The target is a tail fiber protein from Enterobacterales.

Target sequence: MTIYYSPATGGLYPDGEKYNSLPPDAVEITAELYSELINGQSAGKNITQNGSGLPYLSDPVIDHVADAAVMRSGLRAVADAEIAPLQDAVDLGIATDAETAALTEWKKYRVLLNRVDTSAAPEIEWPTQPGERAS

Starting binder sequence: SEKEIKKAIKALEKRVKKIGDDLKALQENGTFSPEGLEEVKKKIKRAKKIAYALLFKSVKLPPLAFKLLRILRALERMKKNVEATLAYMYQ

Co-folded model of the target and the binder:
């Protein structure tokens, strides 16, 4: 069985003789290389190519800034959900001392979170959520 | 719980590895077909759904959330490779 790789499409074509046509830049690879590429890709590696189009595994291209932005947005949604009922209790004048203290801690967390500079990813010091300070 | 999320992520990683094994099996058995690849694509879609559900539950656990984002990227790349092959088979 013949296996092909196309730098142009990034596709692996394991049985190139079954296709009416392959990408014009397709190169033949060994069954051993094909297996290694599939294993690496499922483990998170990228497939890239050298100057002749031969594929090899490389570290994934990760957008650390985009990842950090998603994380900050998710953590802020958690903070908003915790703050809302506490703020309601304060607004209605029925908050306990514990609820008032918790509101302050969550608001501090949200302020710190909004200050996180995601452009510094991956070297980001994420603020500790209220309730996670036991260690 | 964090313990349950960690266990689910390990199961998800095994599921992703199985998808890779299914792709290799299609090649090894000489039965590479649009139908076989469409089944792999369905498995990728299901794995992505699981990953997103775990990601939402993991927003308070940044190391786990980042791991899930990496899994989602791997699944997206696998999907694009399968779609590239299918596009040629449908010509």
């Amino acid at each position: 069985m013949t296996i092909y790789y196309s730098p142009a499409t990034g596709g692996l074509y394991p049985d190139g003789e079954k296709y009416n046509s392959l990408p014009p830049d397709a190169v033949e690879i060994t069954a051993e290389l094909y297996s290694e590429l599939i294993n690496g890709q499922s483990a998170g590696k990228n497939i890239t190519q050298n100057g002749s189009g031969l594929p090899y595994l490389s570290d994934p291209v990760i957008d650390h800034v985009a990842d950090a932005a998603v994380m900050r947005s998710g953590l802020r949604a958690v903070a908003d959900a915790e703050i809302a009922p506490l703020q309601d209790a304060v607004d209605l004048g029925i908050a306990t001392d514990a609820e008032t203290a918790a509101l302050t801690e969550w608001k501090k967390y949200r302020v710190l979170l909004n200050r996180v500079d995601t452009s510094a990813a991956p070297e980001i010091e994420w603020p500790t959520q209220p309730g996670e300070r036991a260690s | 719980s964090e313990k349950e999320i960690k266990k689910a992520i390990k199961a998800l990683e095994k599921r992703v590895k199985k998808i890779g094994d299914d792709l290799k099996a299609l090649q090894e058995n000489g039965t590479f077909s649009p139908e076989g690849l469409e089944e792999v694509k369905k498995k990728i879609k299901r794995a992505k759904k699981i990953a997103y559900a775990l990601l939402f539950k993991s927003v308070k656990l940044p190391p786990l959330a980042f791991k899930l984002l990496r899994i989602l990227r791997a699944l997206e790349r696998m999907k694009k490779n399968v779609e590239a092959t299918l596009a040629y088979m449908y010509q």

All structures and changes in binding described here are computed predictions, and none has been measured in the laboratory.

## Variant 1: Q27→V

Q27, in the binder's first helix, rests against target residues M1, I3, P14 and Y34. Introduced into the binder, Q27→V gives a predicted affinity that is essentially conserved. Valine keeps only I3 and Y34, while binder T85 and M89 lose target Y19 and binder Q91 loses its hydrogen bond to target S21. These contacts appear to be dispensable. The starting design remains the parent, the best design so far and the basis for the next variant.

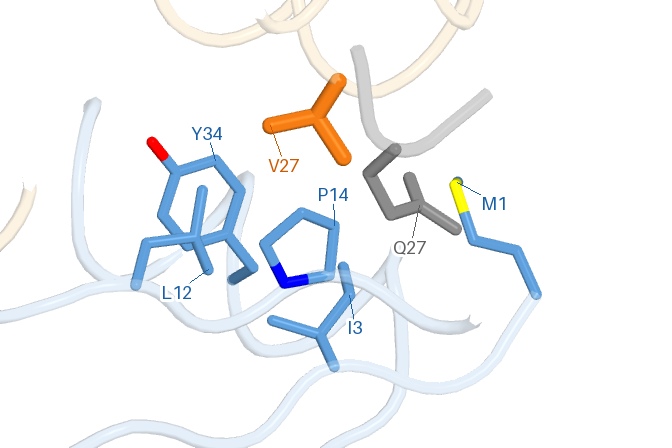
Q27→V beside target M1, I3, P14 and Y34, with the old side chain in gray, the new one in orange and target residues in blue. Throughout, dashed lines are the polar contacts of just the one model drawn; only those that persist from model to model count as bonds in the text.

## Variant 2: Q27→H

The same glutamine, with its contacts to target M1, I3, P14 and Y34, is replaced by histidine. The Q27→H variant, set against the parent, is predicted to be a roughly equivalent binder. Histidine keeps M1 and P14, the residues that valine gives up, and binder K24 gains a hydrogen bond to target S35. Covering either part of this largely nonpolar patch seems to suffice. The parent keeps Q27.

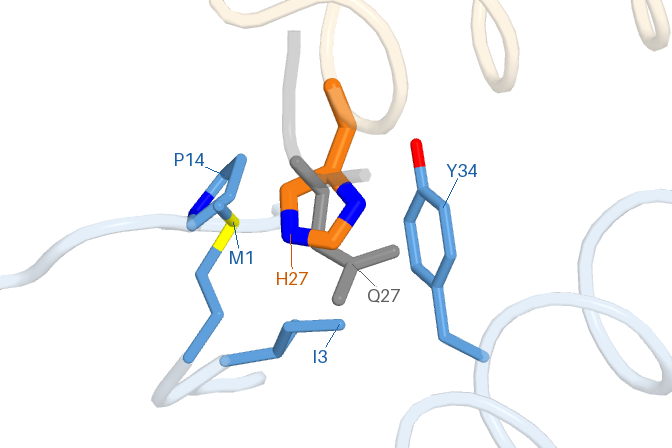
Q27→H with target M1, I3, P14 and Y34.

## Variant 3: A53→K

A53, in the binder's second helix, makes no consistent contact with the target. With A53→K, the binder is predicted to hold the target more firmly. The lysine only grazes target V78, but nearby binder F56 now lies against target Y109 and forms a backbone hydrogen bond to target Q129. The benefit is probably indirect, with a side chain larger than alanine perhaps changing how this helix settles on the target. A53→K is carried forward in the new parent.

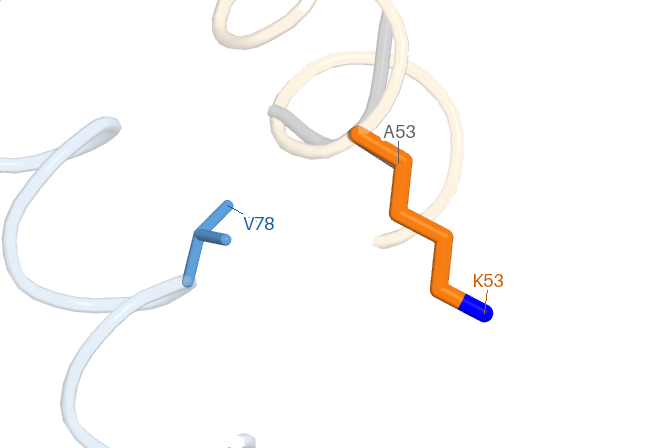
A53→K near target V78, with the previous binder superimposed on the new pose.

## Variant 4: Y88→L

Near the end of the binder's third helix, Y88 sits among target Y13, S21, L22 and P23. Introducing Y88→L leaves the computed affinity about the same. Leucine touches target Y13 and Y19, and new packing appears between binder R77 and target Q41 and between binder A84 and target Y13. These gains may offset the loss of the ring's broader reach. The replacement is not retained.

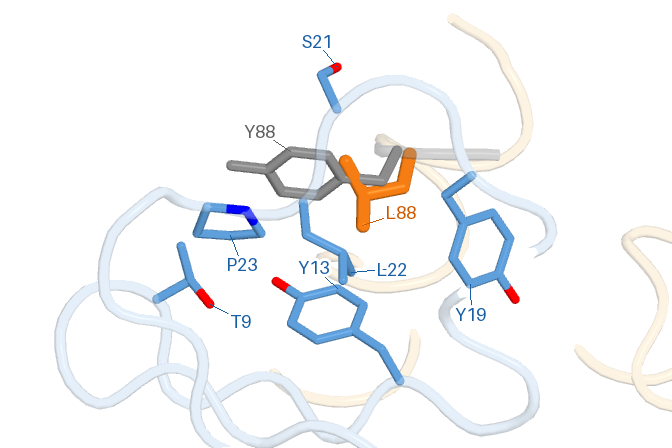
Y88→L among target Y13, Y19, S21, L22 and P23.

## Variant 5: L69→V

L69, in the binder's third helix, meets D67, V70 and M71 on a target helix. Set against the parent, the L69→V variant is predicted to be a much stronger binder. Valine keeps D67 and V70, while target M71 is now met by binder V59 and A65, and binder R73 comes to rest on target V70. The shorter nonpolar side chain plausibly lets the surrounding binder surface fit more closely against this helix. The parent now carries A53→K and L69→V.

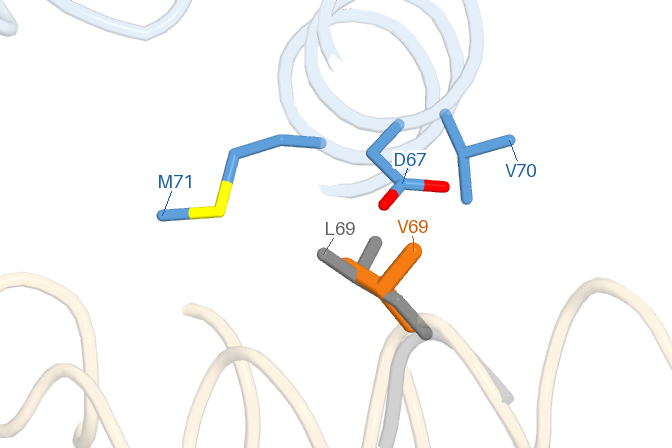
L69→V facing target D67, V70 and M71.

## Variant 6: S33→T

S33 lies in a binder loop and has no stable partner on the target. With S33→T, the binder is expected to hold the target about as firmly as before. Threonine likewise finds no lasting contact, so its extra methyl group presumably adds nothing to the interface. The parent is unchanged.

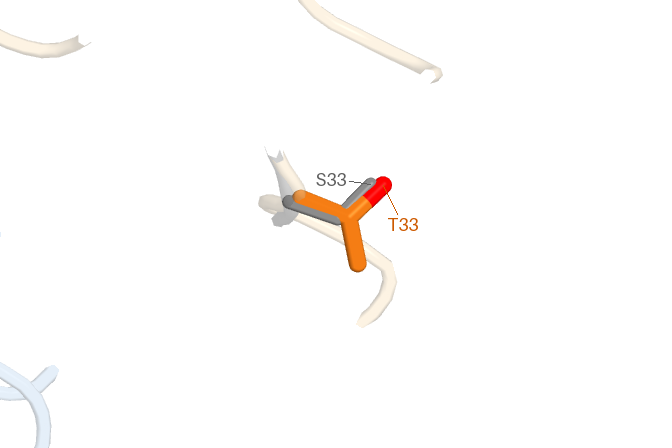
S33→T, with no target residue near enough to be shown.

## Variant 7: A84→N

A84, in the binder's third helix, only brushes target T9, G11 and Y13. Placed in the parent, A84→N gives a modelled affinity that is little changed. Asparagine forms a hydrogen bond to target Y13, but neighbouring binder T85 stops packing against that tyrosine. The gain and the loss may cancel, and alanine stays.

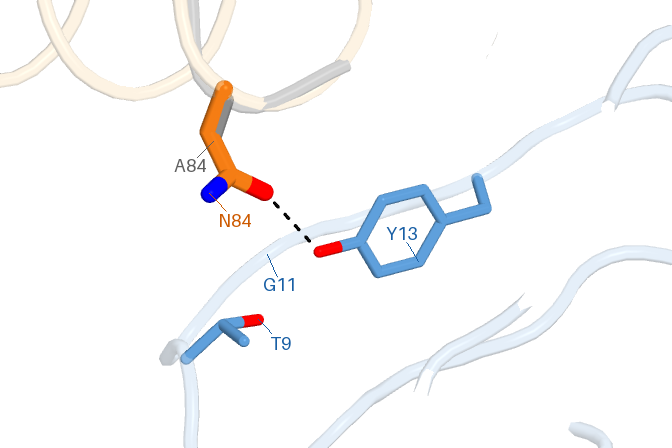
A84→N near target T9, G11 and Y13.

## Variant 8: F56→L

F56, in the binder's second helix, nestles among target L75, V78, W106, Y109 and Q129, and its backbone hydrogen-bonds to Q129. The F56→L variant is predicted to be a weaker binder than the parent. Leucine keeps its packing with L75, Y109 and Q129 but loses V78, W106 and the hydrogen bond. Binder L55 picks up target G74 and L75, while binder T85 loses target Y19. Although hydrophobic, leucine probably fills this partly aromatic site less completely than a phenyl ring does. F56 is kept.

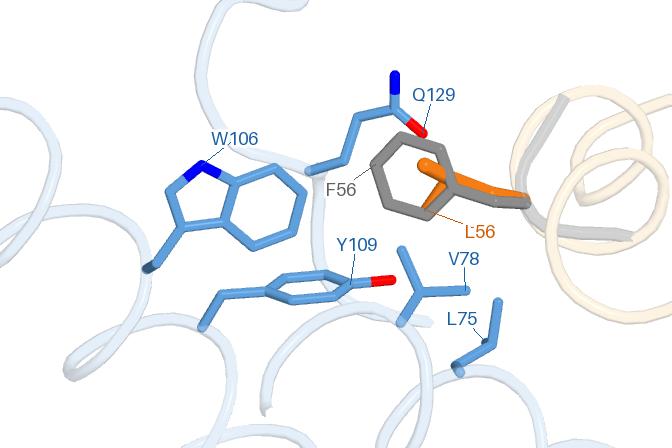
F56→L among target L75, V78, W106, Y109 and Q129.

## Variant 9: F56→Q

The same binder ring, seated against target L75, V78, W106, Y109 and Q129, is exchanged for a polar amide. With F56→Q, the binder is predicted to hold the target less firmly. Glutamine touches V78 and hydrogen-bonds to Q129, but no longer engages L75, W106 or Y109. Together with the leucine result, this suggests that the site depends on broad nonpolar packing, which a hydrogen bond does not make up for. The parent again keeps F56.

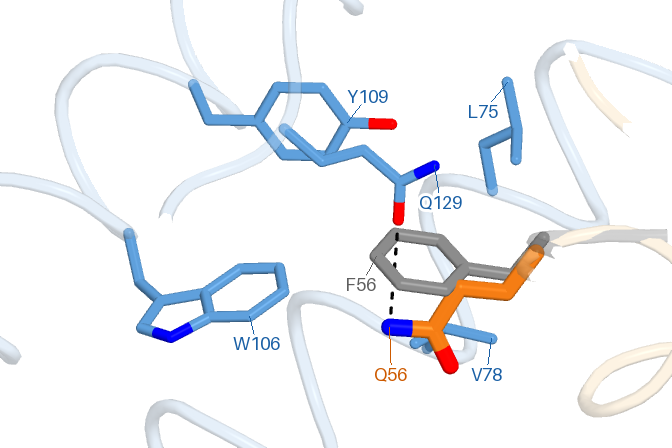
F56→Q with target L75, V78, W106, Y109 and Q129.

## Variant 10: Y52→K

Y52, in the binder's second helix, lies over the small target residues G74 and A77. Introduced into the binder, Y52→K gives a predicted affinity close to the parent's. Lysine covers the same residues, although binder A65 loses touch with target M71. The methylene groups of lysine can apparently stand in for the ring on this stretch of target helix. The replacement is not carried forward.

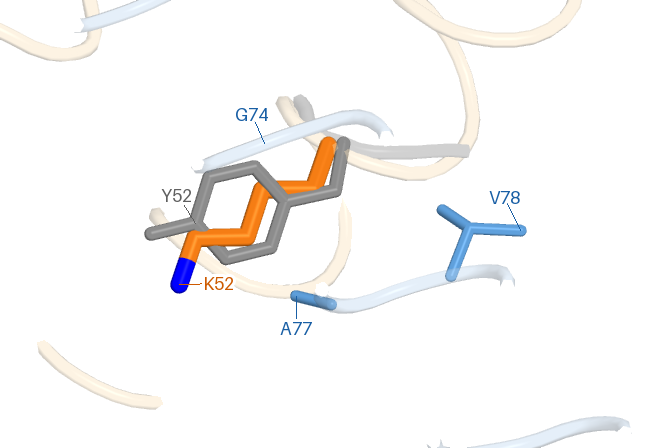
Y52→K beside target G74, A77 and V78.

## Variant 11: V69→K

The valine now at position 69 of the binder's third helix sits against target D67 and V70. Compared with the parent, the V69→K variant is predicted to be a far weaker binder. Lysine touches only target M71 and forms no salt bridge with D67, despite their opposite charges. Binder V59 also loses target M71, binder Y52 loses target A77, and the backbone hydrogen bond from binder F56 to target Q129 disappears. A long, charged side chain probably disturbs the close fit of the whole region, consistent with valine also outperforming leucine. V69 stays.

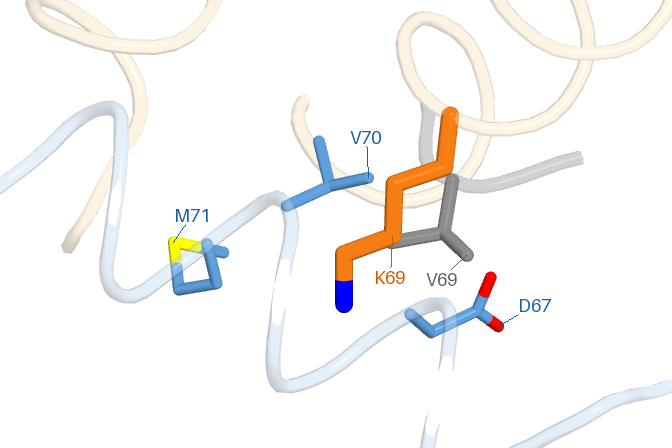
V69→K facing target D67, V70 and M71.

## Variant 12: K53→I

K53, in the binder's second helix, makes only glancing contact with target V78. With K53→I, the modelled binder holds the target about as firmly. Isoleucine is similarly peripheral to V78. The earlier gain over alanine is therefore unlikely to depend on positive charge, and added bulk is the more plausible common factor. The parent retains K53.

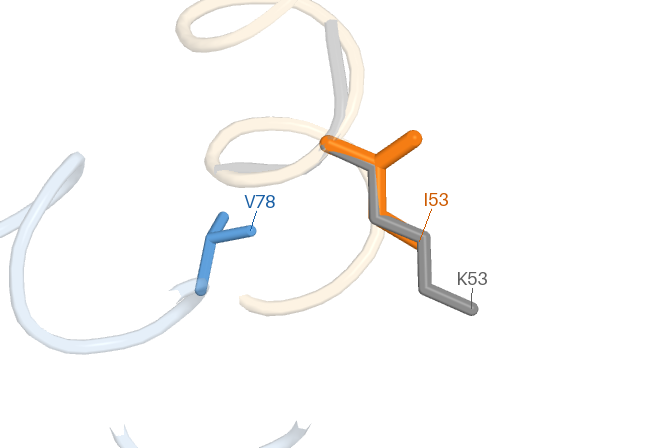
K53→I near target V78.

## Variant 13: T85→V

T85, in the binder's third helix, hydrogen-bonds to the backbone of target L12 and leans on target Y13 and Y19. Introducing T85→V leaves the predicted affinity essentially intact. Valine has a similar shape and keeps the tyrosine contacts, but lacks the hydroxyl needed for the hydrogen bond. Shape seems to matter more here than that bond. The parent is unchanged.

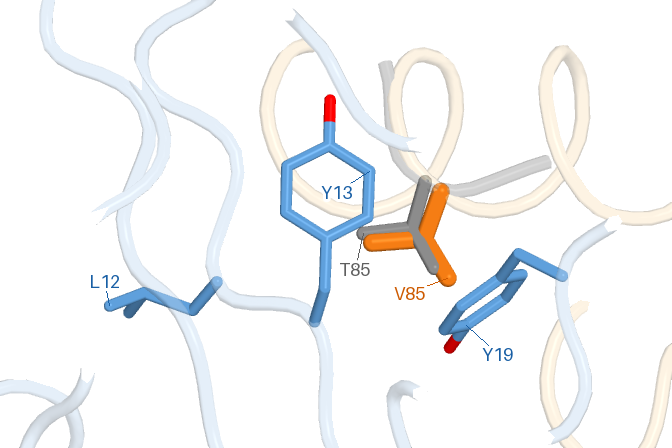
T85→V with target L12, Y13 and Y19.

## Variant 14: L23→Q

L23, in the binder's first helix, contacts target I38. The L23→Q variant, set against the parent, is predicted to be a stronger binder. Glutamine still rests on I38 and adds no hydrogen bond to the target. Farther away, binder F66 gains contact with target I62, and binder T85 loses target Y13. These changes do not clearly explain the improvement. L23→Q joins A53→K and L69→V in the parent.

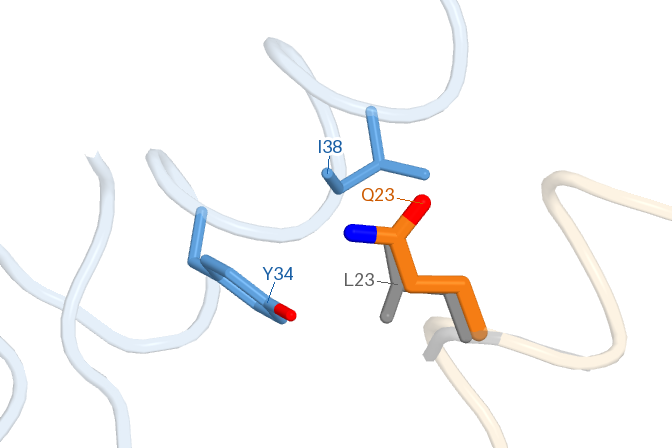
L23→Q beside target Y34 and I38.

## Variant 15: L55→F

L55, in the binder's second helix, lies against target M71. With L55→F, the binder is predicted to hold the target much less firmly. The new ring reaches target G74 and L75 as well as M71, and binder F66 gains target D67 and M71. However, binder F56 loses target L75 and Y109, and binder Y52 loses target A77. The larger side chain probably competes with F56 for the space around L75, gaining contacts at the expense of more valuable ones. Leucine is kept.

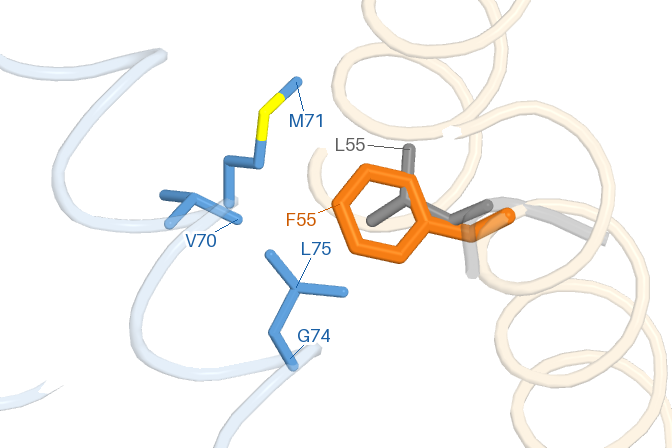
L55→F against target V70, M71, G74 and L75.

## Variant 16: M78→S

M78, in the binder's third helix, extends across target Q41 and S42. Introduced into the binder, M78→S gives a predicted affinity that is reduced. Serine hydrogen-bonds to Q41 and binder N81 gains contact with target L12, but the methionine's packing is gone. Although Q41 and S42 are polar, they appear better served by a long side chain that covers them than by a short one that offers a hydrogen bond. M78 remains in the parent.

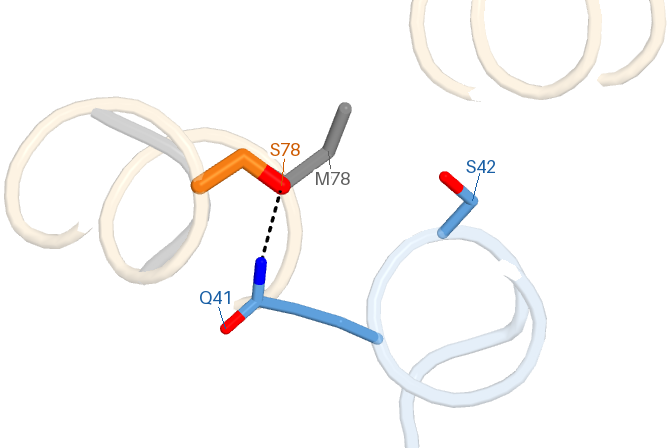
M78→S beside target Q41 and S42.

## Variant 17: F32→L

F32, in a binder loop, rests on target P14 and forms a backbone hydrogen bond to target K18. The F32→L variant is computed to bind about as well as the parent. Both interactions persist, which suggests that leucine offers enough nonpolar surface for the proline and leaves the loop backbone in place. The parent keeps F32.

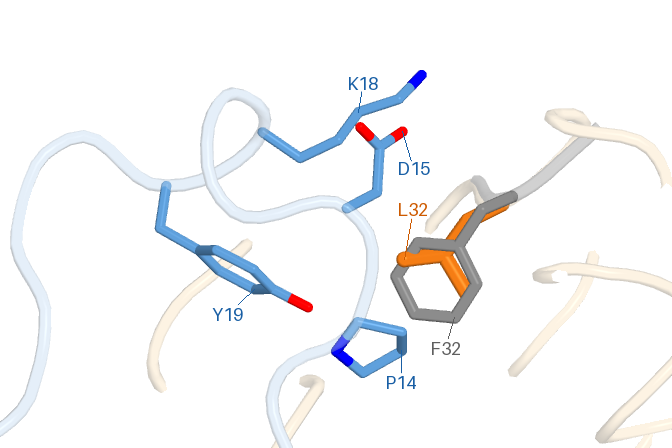
F32→L near target P14, D15, K18 and Y19.

## Variant 18: Y52→F

Binder Y52, which covers target G74 and A77 from the second helix, is replaced by a ring without the hydroxyl. With Y52→F, the binder is expected to hold the target with much the same firmness. Phenylalanine preserves both contacts, as lysine does, so this position seems to need only some hydrocarbon surface to lay over the target helix. Y52 is retained.

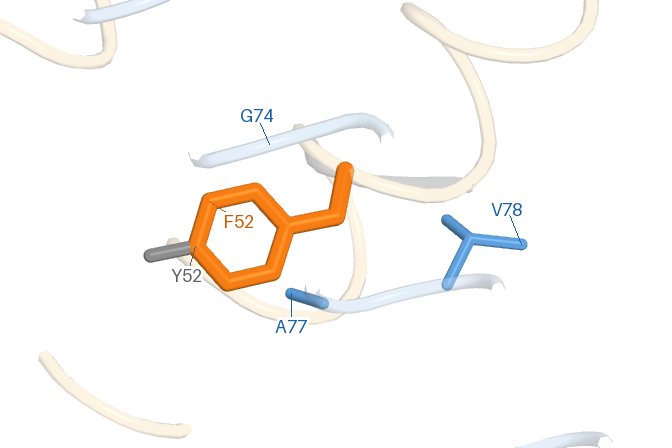
Y52→F beside target G74, A77 and V78.

## Variant 19: R77→H

R77, in the binder's third helix, lies along target Q41 and N46 and hydrogen-bonds to N46 and to the backbone of target G44. Placed in the parent, R77→H gives a predicted affinity that is broadly conserved. Histidine keeps the Q41 packing and the N46 hydrogen bond, and binder N81 gains contact with target L12. Neither arginine's length nor its bond to G44 appears essential. The replacement is not adopted.

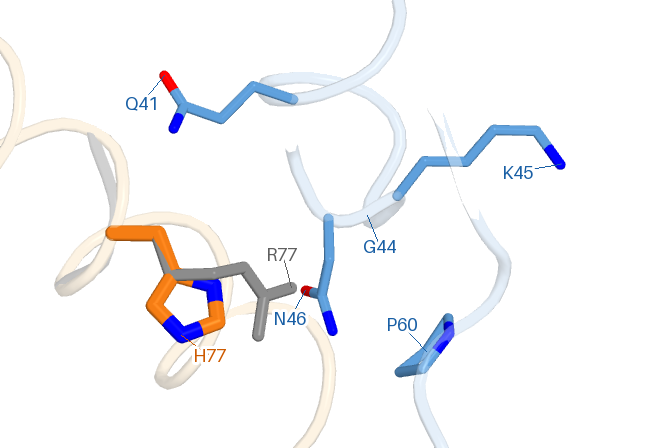
R77→H among target Q41, G44, K45, N46 and P60.

## The best design and what the target favors

The best design overall is variant 14, which combines L23→Q, A53→K and L69→V. It is predicted to bind far more strongly than the starting design, and its interface is modelled with confidence.

Final binder sequence: SEKEIKKAIKALEKRVKKIGDDQKALQENGTFSPEGLEEVKKKIKRAKKIAYKLLFKSVKLPPLAFKLVRILRALERMKKNVEATLAYMYQ

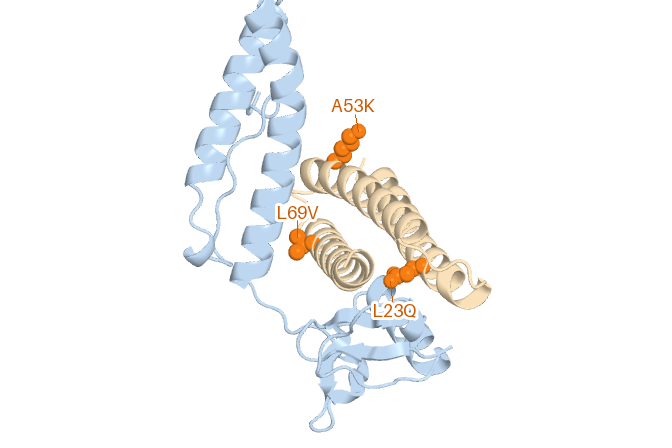
The whole final complex, with the target in pale blue, the binder in pale orange and the side chains that differ from the start as orange spheres.

The predictions are most sensitive where the binder meets the target helix spanning D67 to V78, together with nearby target W106 and Y109. There they favor a compact nonpolar valine at binder position 69, a phenylalanine ring at 56, and leucine over a bulkier ring at 55. At binder position 53, lysine is favored over alanine and isoleucine does about as well. Against target Q41 and S42, they favor the long methionine side chain at binder position 78. Glutamine is preferred to leucine at binder position 23, for reasons that remain unclear.

The final model also places binder V59 against target M71, L75 and W126, binder R70 and R73 in salt bridges with target D67, and binder K24 in a hydrogen bond with target N39, although no variant tests these positions. Binder positions 27, 32, 33, 52, 77, 84, 85 and 88 each tolerate the single replacements tried, without a clear predicted gain.

The predictions disfavor a long or charged side chain at binder position 69, extra bulk at 55, a smaller or polar residue at 56, and a short polar one at 78. Overall, they favor close nonpolar packing by side chains sized to leave their neighbours in place, and at positions 56 and 78 a side-chain hydrogen bond does not replace that packing.